# Nanobody changes against a Paenibacillus acyl carrier protein

The nanobody covers a surface of helices and loops on an acyl carrier protein from Paenibacillus, where leucine and isoleucine side chains lie among serines and acidic residues. All structures and binding outcomes here are computational predictions, not measurements.

Target sequence: MSEQLKSQLHTLVGEIIEVDDFASDAHLSEELSIDSMMLIEIVARIEQRYQVKVAEELLPQMTSVDAIYSVVSGLLSGESEAAAGASE

Starting nanobody: EVQLVESGGGLVQPGGSLRLSCAASGRTSNLYYMGWFRQAPGQEREFVALIYIYDGRTDYSDSAKGRFTISRDNAKNTVYLQMNSLKPEDTGVYFCAAKDIFKKDWDYWGQGTQVTVSS

A model of the two together, with the target as the first chain:
């Protein structure tokens, strides 16, 4: 989950910005020039691929691939919330 | 840096209308939503309305619903607040505000424009 997930997220971000040579701790806005539209697209792809919902209050935390990994890892670890909803 | 400049305030009779404008300039590509707050003397600022930049969704306070309409000119980075059926309790300074998608709170504020509803 950990190393594979981070690699997948790095690739996903790289596809959006059309660059694959960047540090996982590079700031999406300040260093990679990602704007709000691009971040919204990144989030939509994450939600679709991992079947999670990224609440709006989490968006400010998604400032690098490392930070995105932390957010997505937390959402996947929160299966009890999603499982409780699915089970009733 | 984002700069927000409000305009359109003034004195109006009860039942009247005003249209406020807020022009955004600077690094606007990171804005997630823009909106309006107001503050009466001796009161805290209160939320009035917001509009999401990327899809145009809107949200309103209870006091604004049905009377106020927020809209945006996508080409000009300008947000409008159409205020109808104005009441004396709408009196206050109206502030434009904007939120950066990478920040937690409303981080950018205009200087405010005075709205006075009085007979």

Numbering is sequential along each chain and follows no antibody scheme. Initially, binder I101 and F102 in CDR3 cover the area around target L39, the CDR1 backbone hydrogen-bonds to target S36, and binder Y32, Y52 and R57 converge on target E56. Each design is built from, and compared with, the running best.

## Y32D+R57K

Y32D+R57K is predicted to be strongly deleterious and is dropped. Beforehand, Y32 in CDR1 lies against target I40, E56 and L59 and hydrogen-bonds to E56, which also forms a salt bridge with R57 in CDR2. The variant cannot be placed reliably. Aspartate may repel target E56, but the two changes cannot be separated.

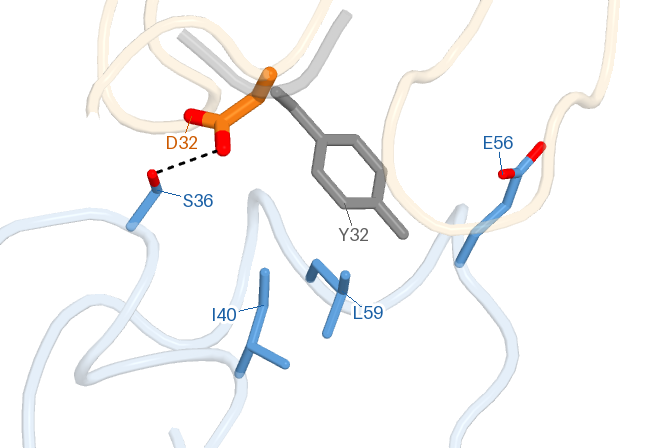
Y32D near target S36, I40, E56 and L59, with the old side chain gray, the new one orange and target residues blue. Throughout, dashed lines are the polar contacts of just the one model drawn; a bond that most other predictions lack is treated as absent in the text.

## I101S+K103V

I101S+K103V, in CDR3, is also predicted to be strongly deleterious and is discarded. Binder I101 nestles among target S36, L39, I40 and L59, whereas K103 only grazes target P60. No dependable binding mode remains, plausibly because a small polar serine leaves the hydrophobic patch uncovered.

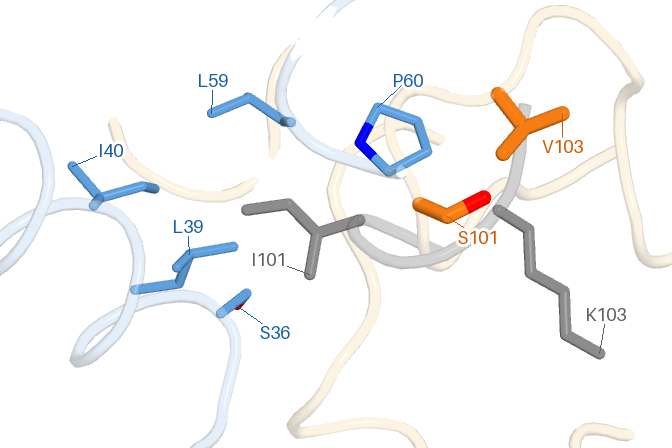
I101S+K103V overlaid on the earlier pose, with target S36, L39, I40, L59 and P60.

## Y32F+F102W

Predicted to be beneficial, Y32F+F102W becomes the running best. Binder F32 keeps the tyrosine's packing but loses the hydrogen bond to target E56. W102 still meets target L28, S29 and L39 and now reaches T63. The larger ring may bury more surface, although neither change is tested alone.

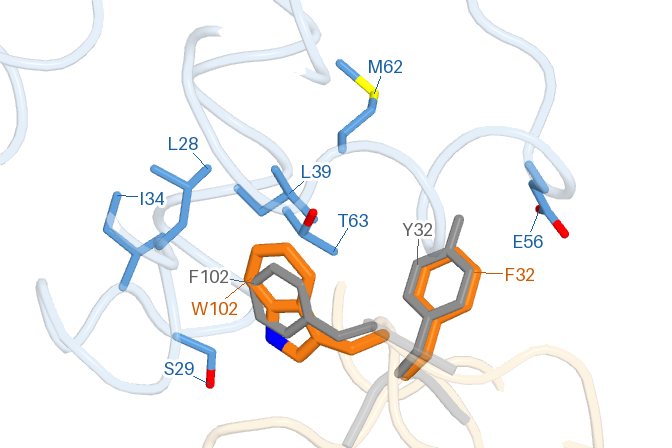
Y32F+F102W with target L28, S29, L39, E56 and T63.

## K103F

K103F is predicted to be deleterious, so lysine stays. Either side chain at this CDR3 position merely brushes target P60, suggesting that the ring adds hydrophobic surface with little to bury it against.

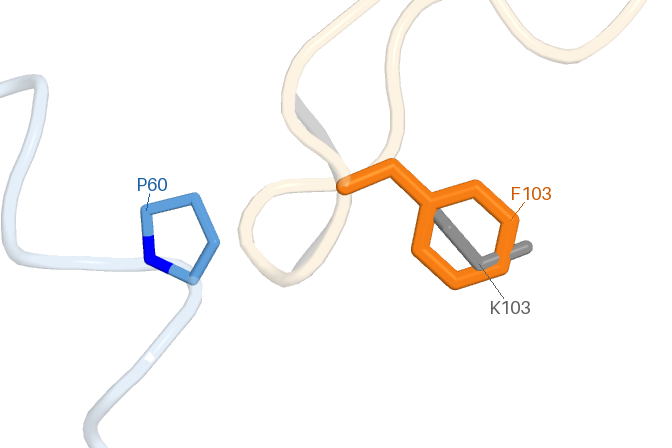
K103F beside target P60.

## Y54T+I101L

The prediction for Y54T+I101L is deleterious, and neither change is kept. In CDR2, T54 retains the tyrosine's contacts with target M37 and I40 and adds S36. Binder L101 loses target L59, so leucine's different branching may fit the patch less well, though the threonine could also contribute.

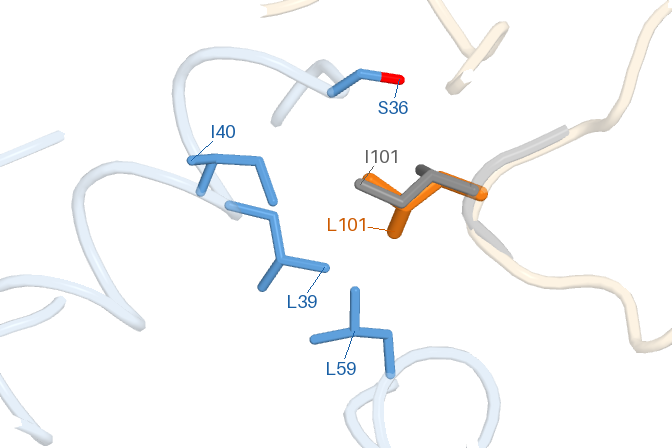
I101L among target S36, L39, I40 and L59.

## Y54H+K104D

Y54H+K104D is predicted to be beneficial and is carried forward. Binder H54 rests on target M37 and I40 as tyrosine does, while D104 in CDR3 largely gives up the lysine's contact with target P60. Binder R27 regains a salt bridge to target E30 seen in the starting design. These shifts do not reveal which change helps.

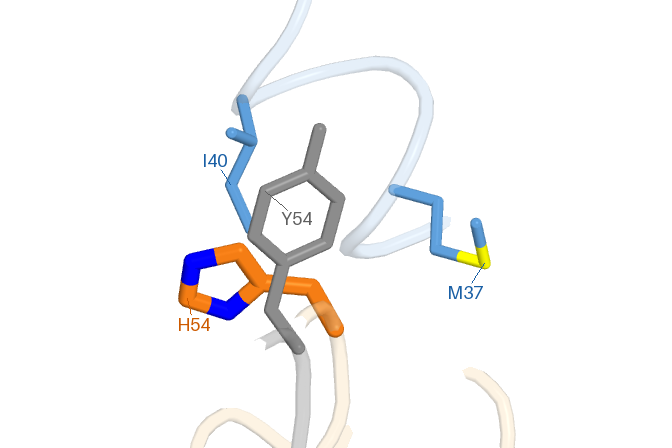
Y54H beside target M37 and I40.

## I101S+W102L

I101S+W102L is set aside, as it is predicted to be strongly deleterious. In the running best, W102 touches target S29, I34, D35, L39, P60 and T63 and hydrogen-bonds to the backbone of target M62. Leucine cannot make that bond, and shrinking both CDR3 side chains probably removes much of the interface's core. The variant's placement is uncertain.

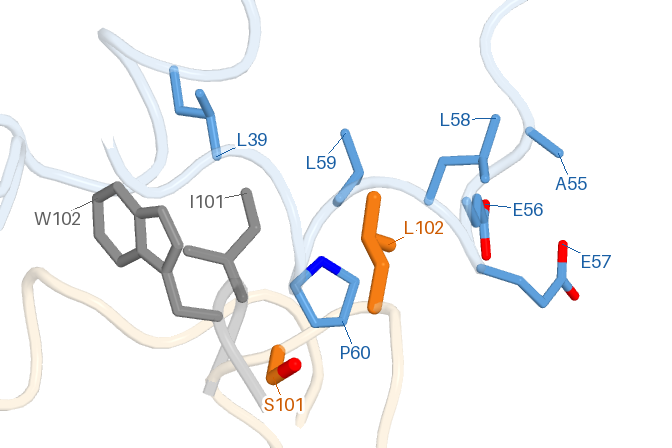
I101S+W102L overlaid on the earlier pose, with target L39, E56, L59 and P60.

## Y33K

The single change Y33K is predicted to be beneficial and joins the running best. Tyrosine at this CDR1 position scarcely reaches target E56, whereas lysine forms a salt bridge with it. Binder R57 loses its own bridge to that glutamate, and R27 loses its bridge to target E30. A well-placed charge apparently outweighs those losses.

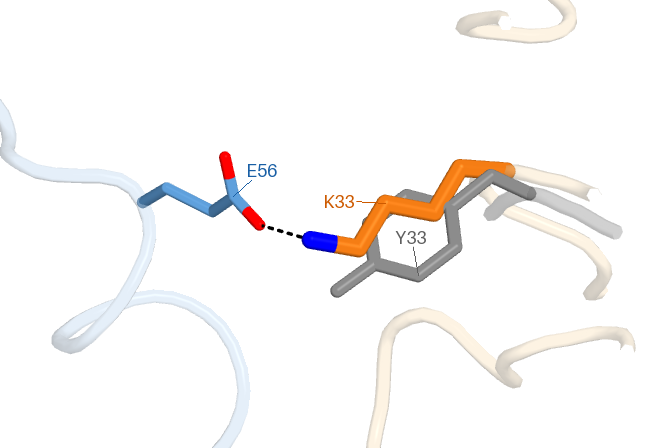
Y33K beside target E56.

## F32H+K103A

Together, F32H+K103A are predicted to be beneficial, and both are kept. Binder H32 stays against target E56 but gives up target I40 and L59, while A103, like lysine, only skims target P60. A polar ring may suit the glutamate better, but the contacts alone do not explain the gain.

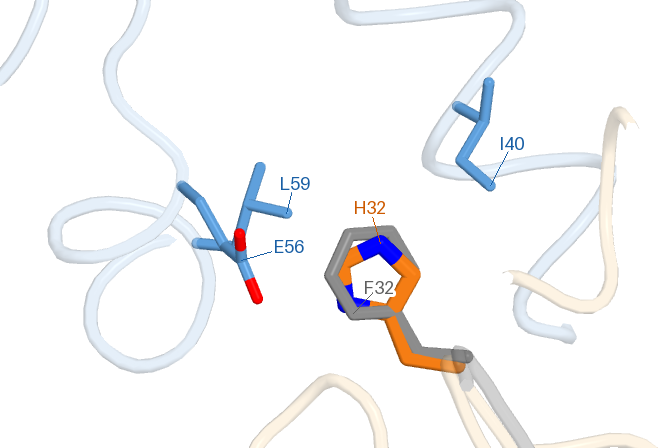
F32H with target I40, E56 and L59.

## S29R+H32N

S29R+H32N, in CDR1, is predicted to be deleterious and is not adopted. Binder R29 preserves the bonds to target S36, adds a hydrogen bond to the backbone of target S33 and leans on target D35. N32 trades packing against target E56 for a hydrogen bond. The new polar contacts may not repay the cost of shedding water and losing the ring.

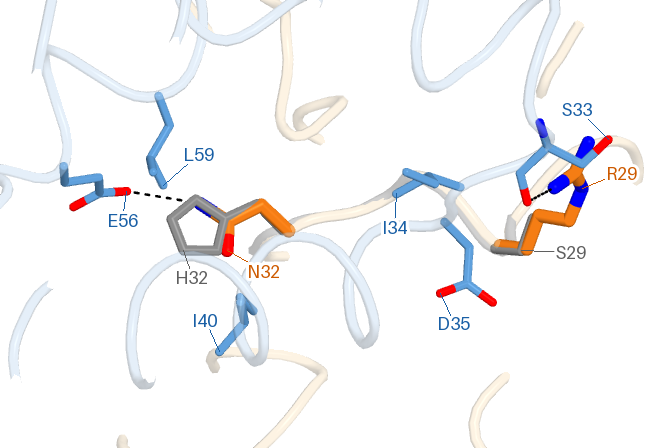
Binder S29R+H32N with target S33, D35 and E56.

## L31R

For L31R the prediction is strongly deleterious, and leucine remains. The backbone hydrogen bond between this CDR1 position and target S36 survives, so the contacts offer no explanation. Leucine may help shape the loop.

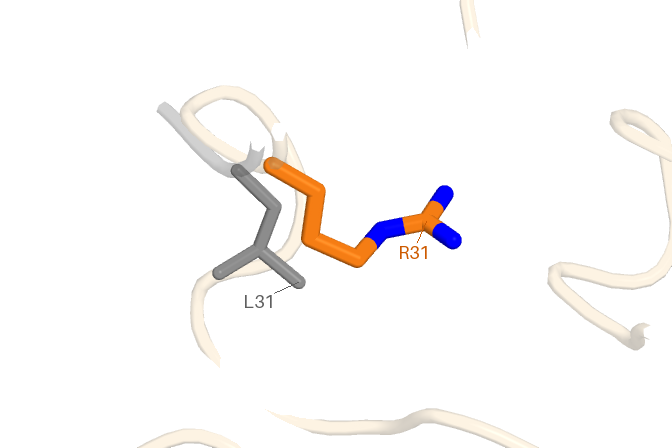
L31R, with no target residue close enough to draw.

## Y52R+D55N

Y52R+D55N, in CDR2, is predicted to be deleterious and is dropped. Binder R52 still lies against target E56, with a salt bridge replacing the tyrosine's hydrogen bond. Position 55 has no lasting target contact in either form. With binder K33 already paired to the glutamate, another positive charge may offer less than the ring does.

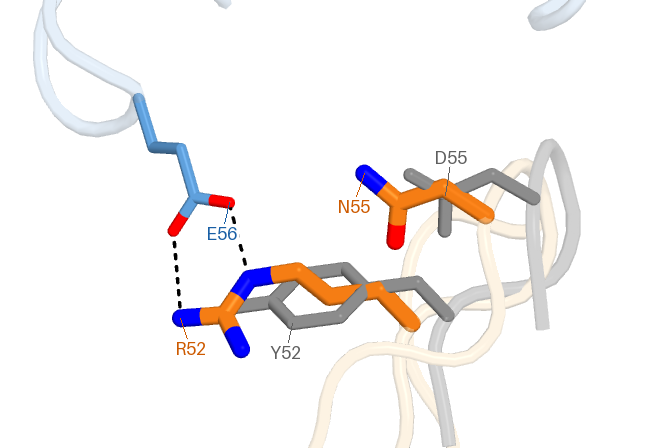
Y52R+D55N with target E56.

## S29N+N30D

Predicted to be deleterious, S29N+N30D leaves the running best unchanged. Binder N29 maintains the backbone bonds to target S36. D30 loses the asparagine's hydrogen bond to target S29 and sits loosely near target D35, where like charges may repel.

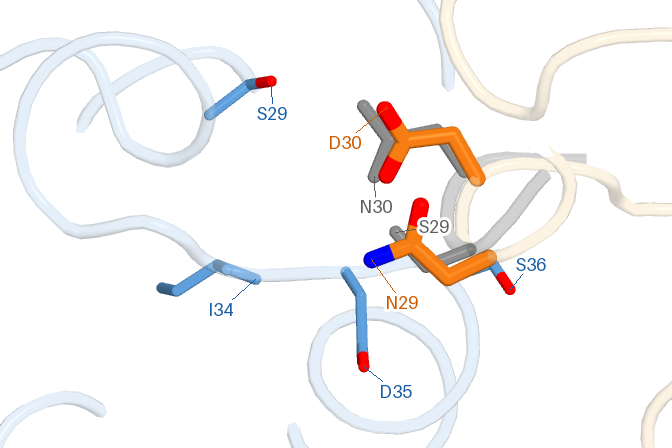
Binder S29N+N30D with target S29, I34, D35 and S36.

## K99L

K99L is predicted to be deleterious and is not kept. Neither residue at this CDR3 position consistently touches the target, so any cause is probably indirect, perhaps through loop conformation.

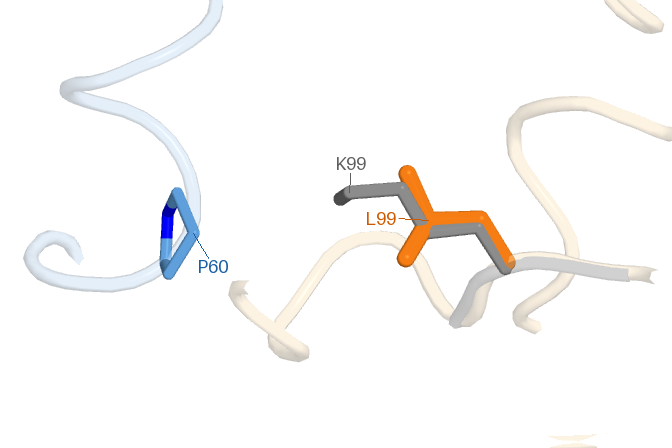
K99L with target P60.

## Y52L

Y52L is likewise predicted to be deleterious, and tyrosine stays. Leucine loses both the packing and the hydrogen bond with target E56, and binder W102 loses contact with target T63. This suggests that the tyrosine's reach and hydroxyl help seat the binder.

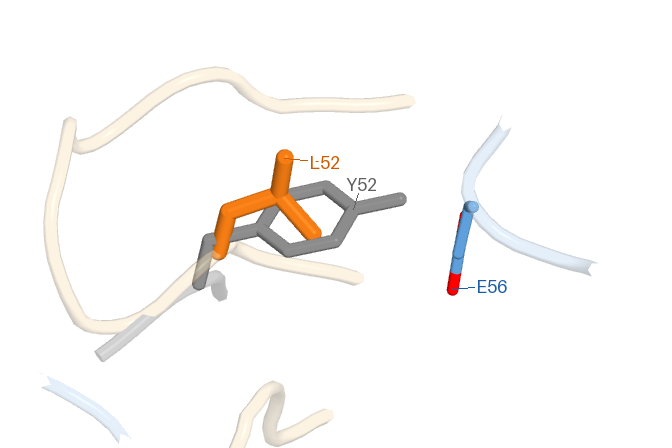
Y52L with target E56.

## Y52R+H54Y

The pair Y52R+H54Y is predicted to be strongly deleterious and is discarded. Binder R52 again swaps a hydrogen bond for a salt bridge to target E56, and Y54 touches target I40 as histidine does. The drop is larger than with Y52R+D55N, hinting that histidine is preferable at 54 in this background.

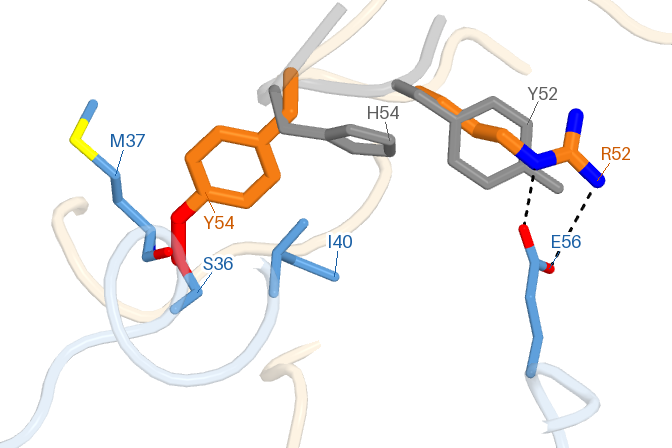
Y52R+H54Y with target S36, M37, I40 and E56.

## H54M

On its own, H54M is predicted to be strongly deleterious, so histidine is retained. Methionine keeps the contact with target I40 and adds M37, so lost packing is not the evident cause. A compact polar ring may fit here better than a flexible nonpolar chain.

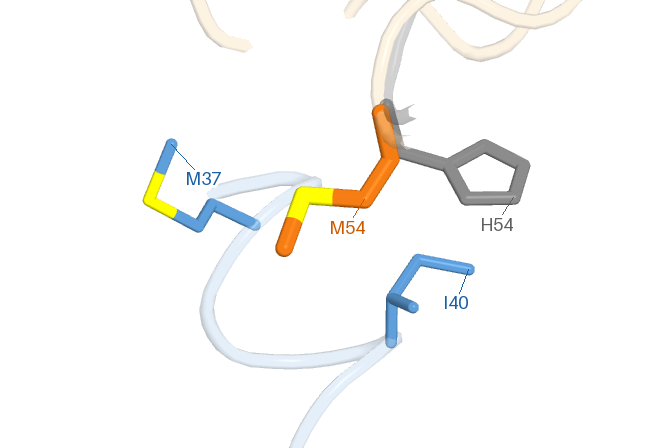
H54M beside target M37 and I40.

## W102I

W102I is predicted to be strongly deleterious and is rejected. The tryptophan spans target S29, I34, L39, P60 and T63 and bonds to the backbone of target M62. Isoleucine has neither that breadth nor a side-chain hydrogen-bond donor, which probably explains why no reliable complex emerges.

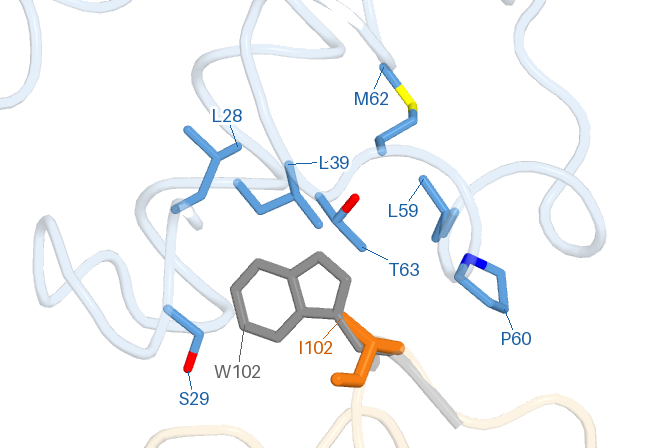
W102I overlaid on the earlier pose, with target S29, L39, P60, M62 and T63.

## Y32H+Y33K+Y54H+F102W+K103A+K104D

The overall best design carries these changes, which together are predicted to be strongly beneficial relative to the start. Its interface is modelled with confidence.

Final sequence: EVQLVESGGGLVQPGGSLRLSCAASGRTSNLHKMGWFRQAPGQEREFVALIYIHDGRTDYSDSAKGRFTISRDNAKNTVYLQMNSLKPEDTGVYFCAAKDIWADDWDYWGQGTQVTVSS

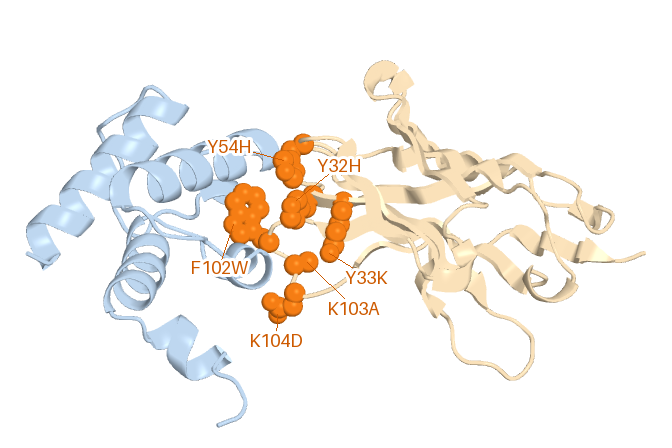
The final complex, with the target pale blue, the binder pale orange and side chains that differ from the start as orange spheres.

## What this target wants from a binder

The predictions favor a hydrophobic CDR3 core, with isoleucine at 101 against target L39, I40 and L59, and tryptophan at 102 providing broad packing and a hydrogen bond to the target M62 backbone. Around target E56, they favor lysine at binder position 33 for a salt bridge, tyrosine at 52 for a hydrogen bond and, less certainly, histidine at 32. Histidine at 54 suits target I40. In CDR1, the favored arrangement keeps the backbone bonds from positions 29 and 31 to target S36, and the bond from N30 to target S29.

The predictions disfavor shrinking binder W102 and the replacements tried for Y52 and H54. Paired changes also argue against serine or leucine at 101 and aspartate at 30 or 32, near the target's acidic residues. Binder L31 and K99 are best preserved despite showing no side-chain packing on the target, and phenylalanine at 103 is best avoided. Added contacts alone do not ensure better predicted binding.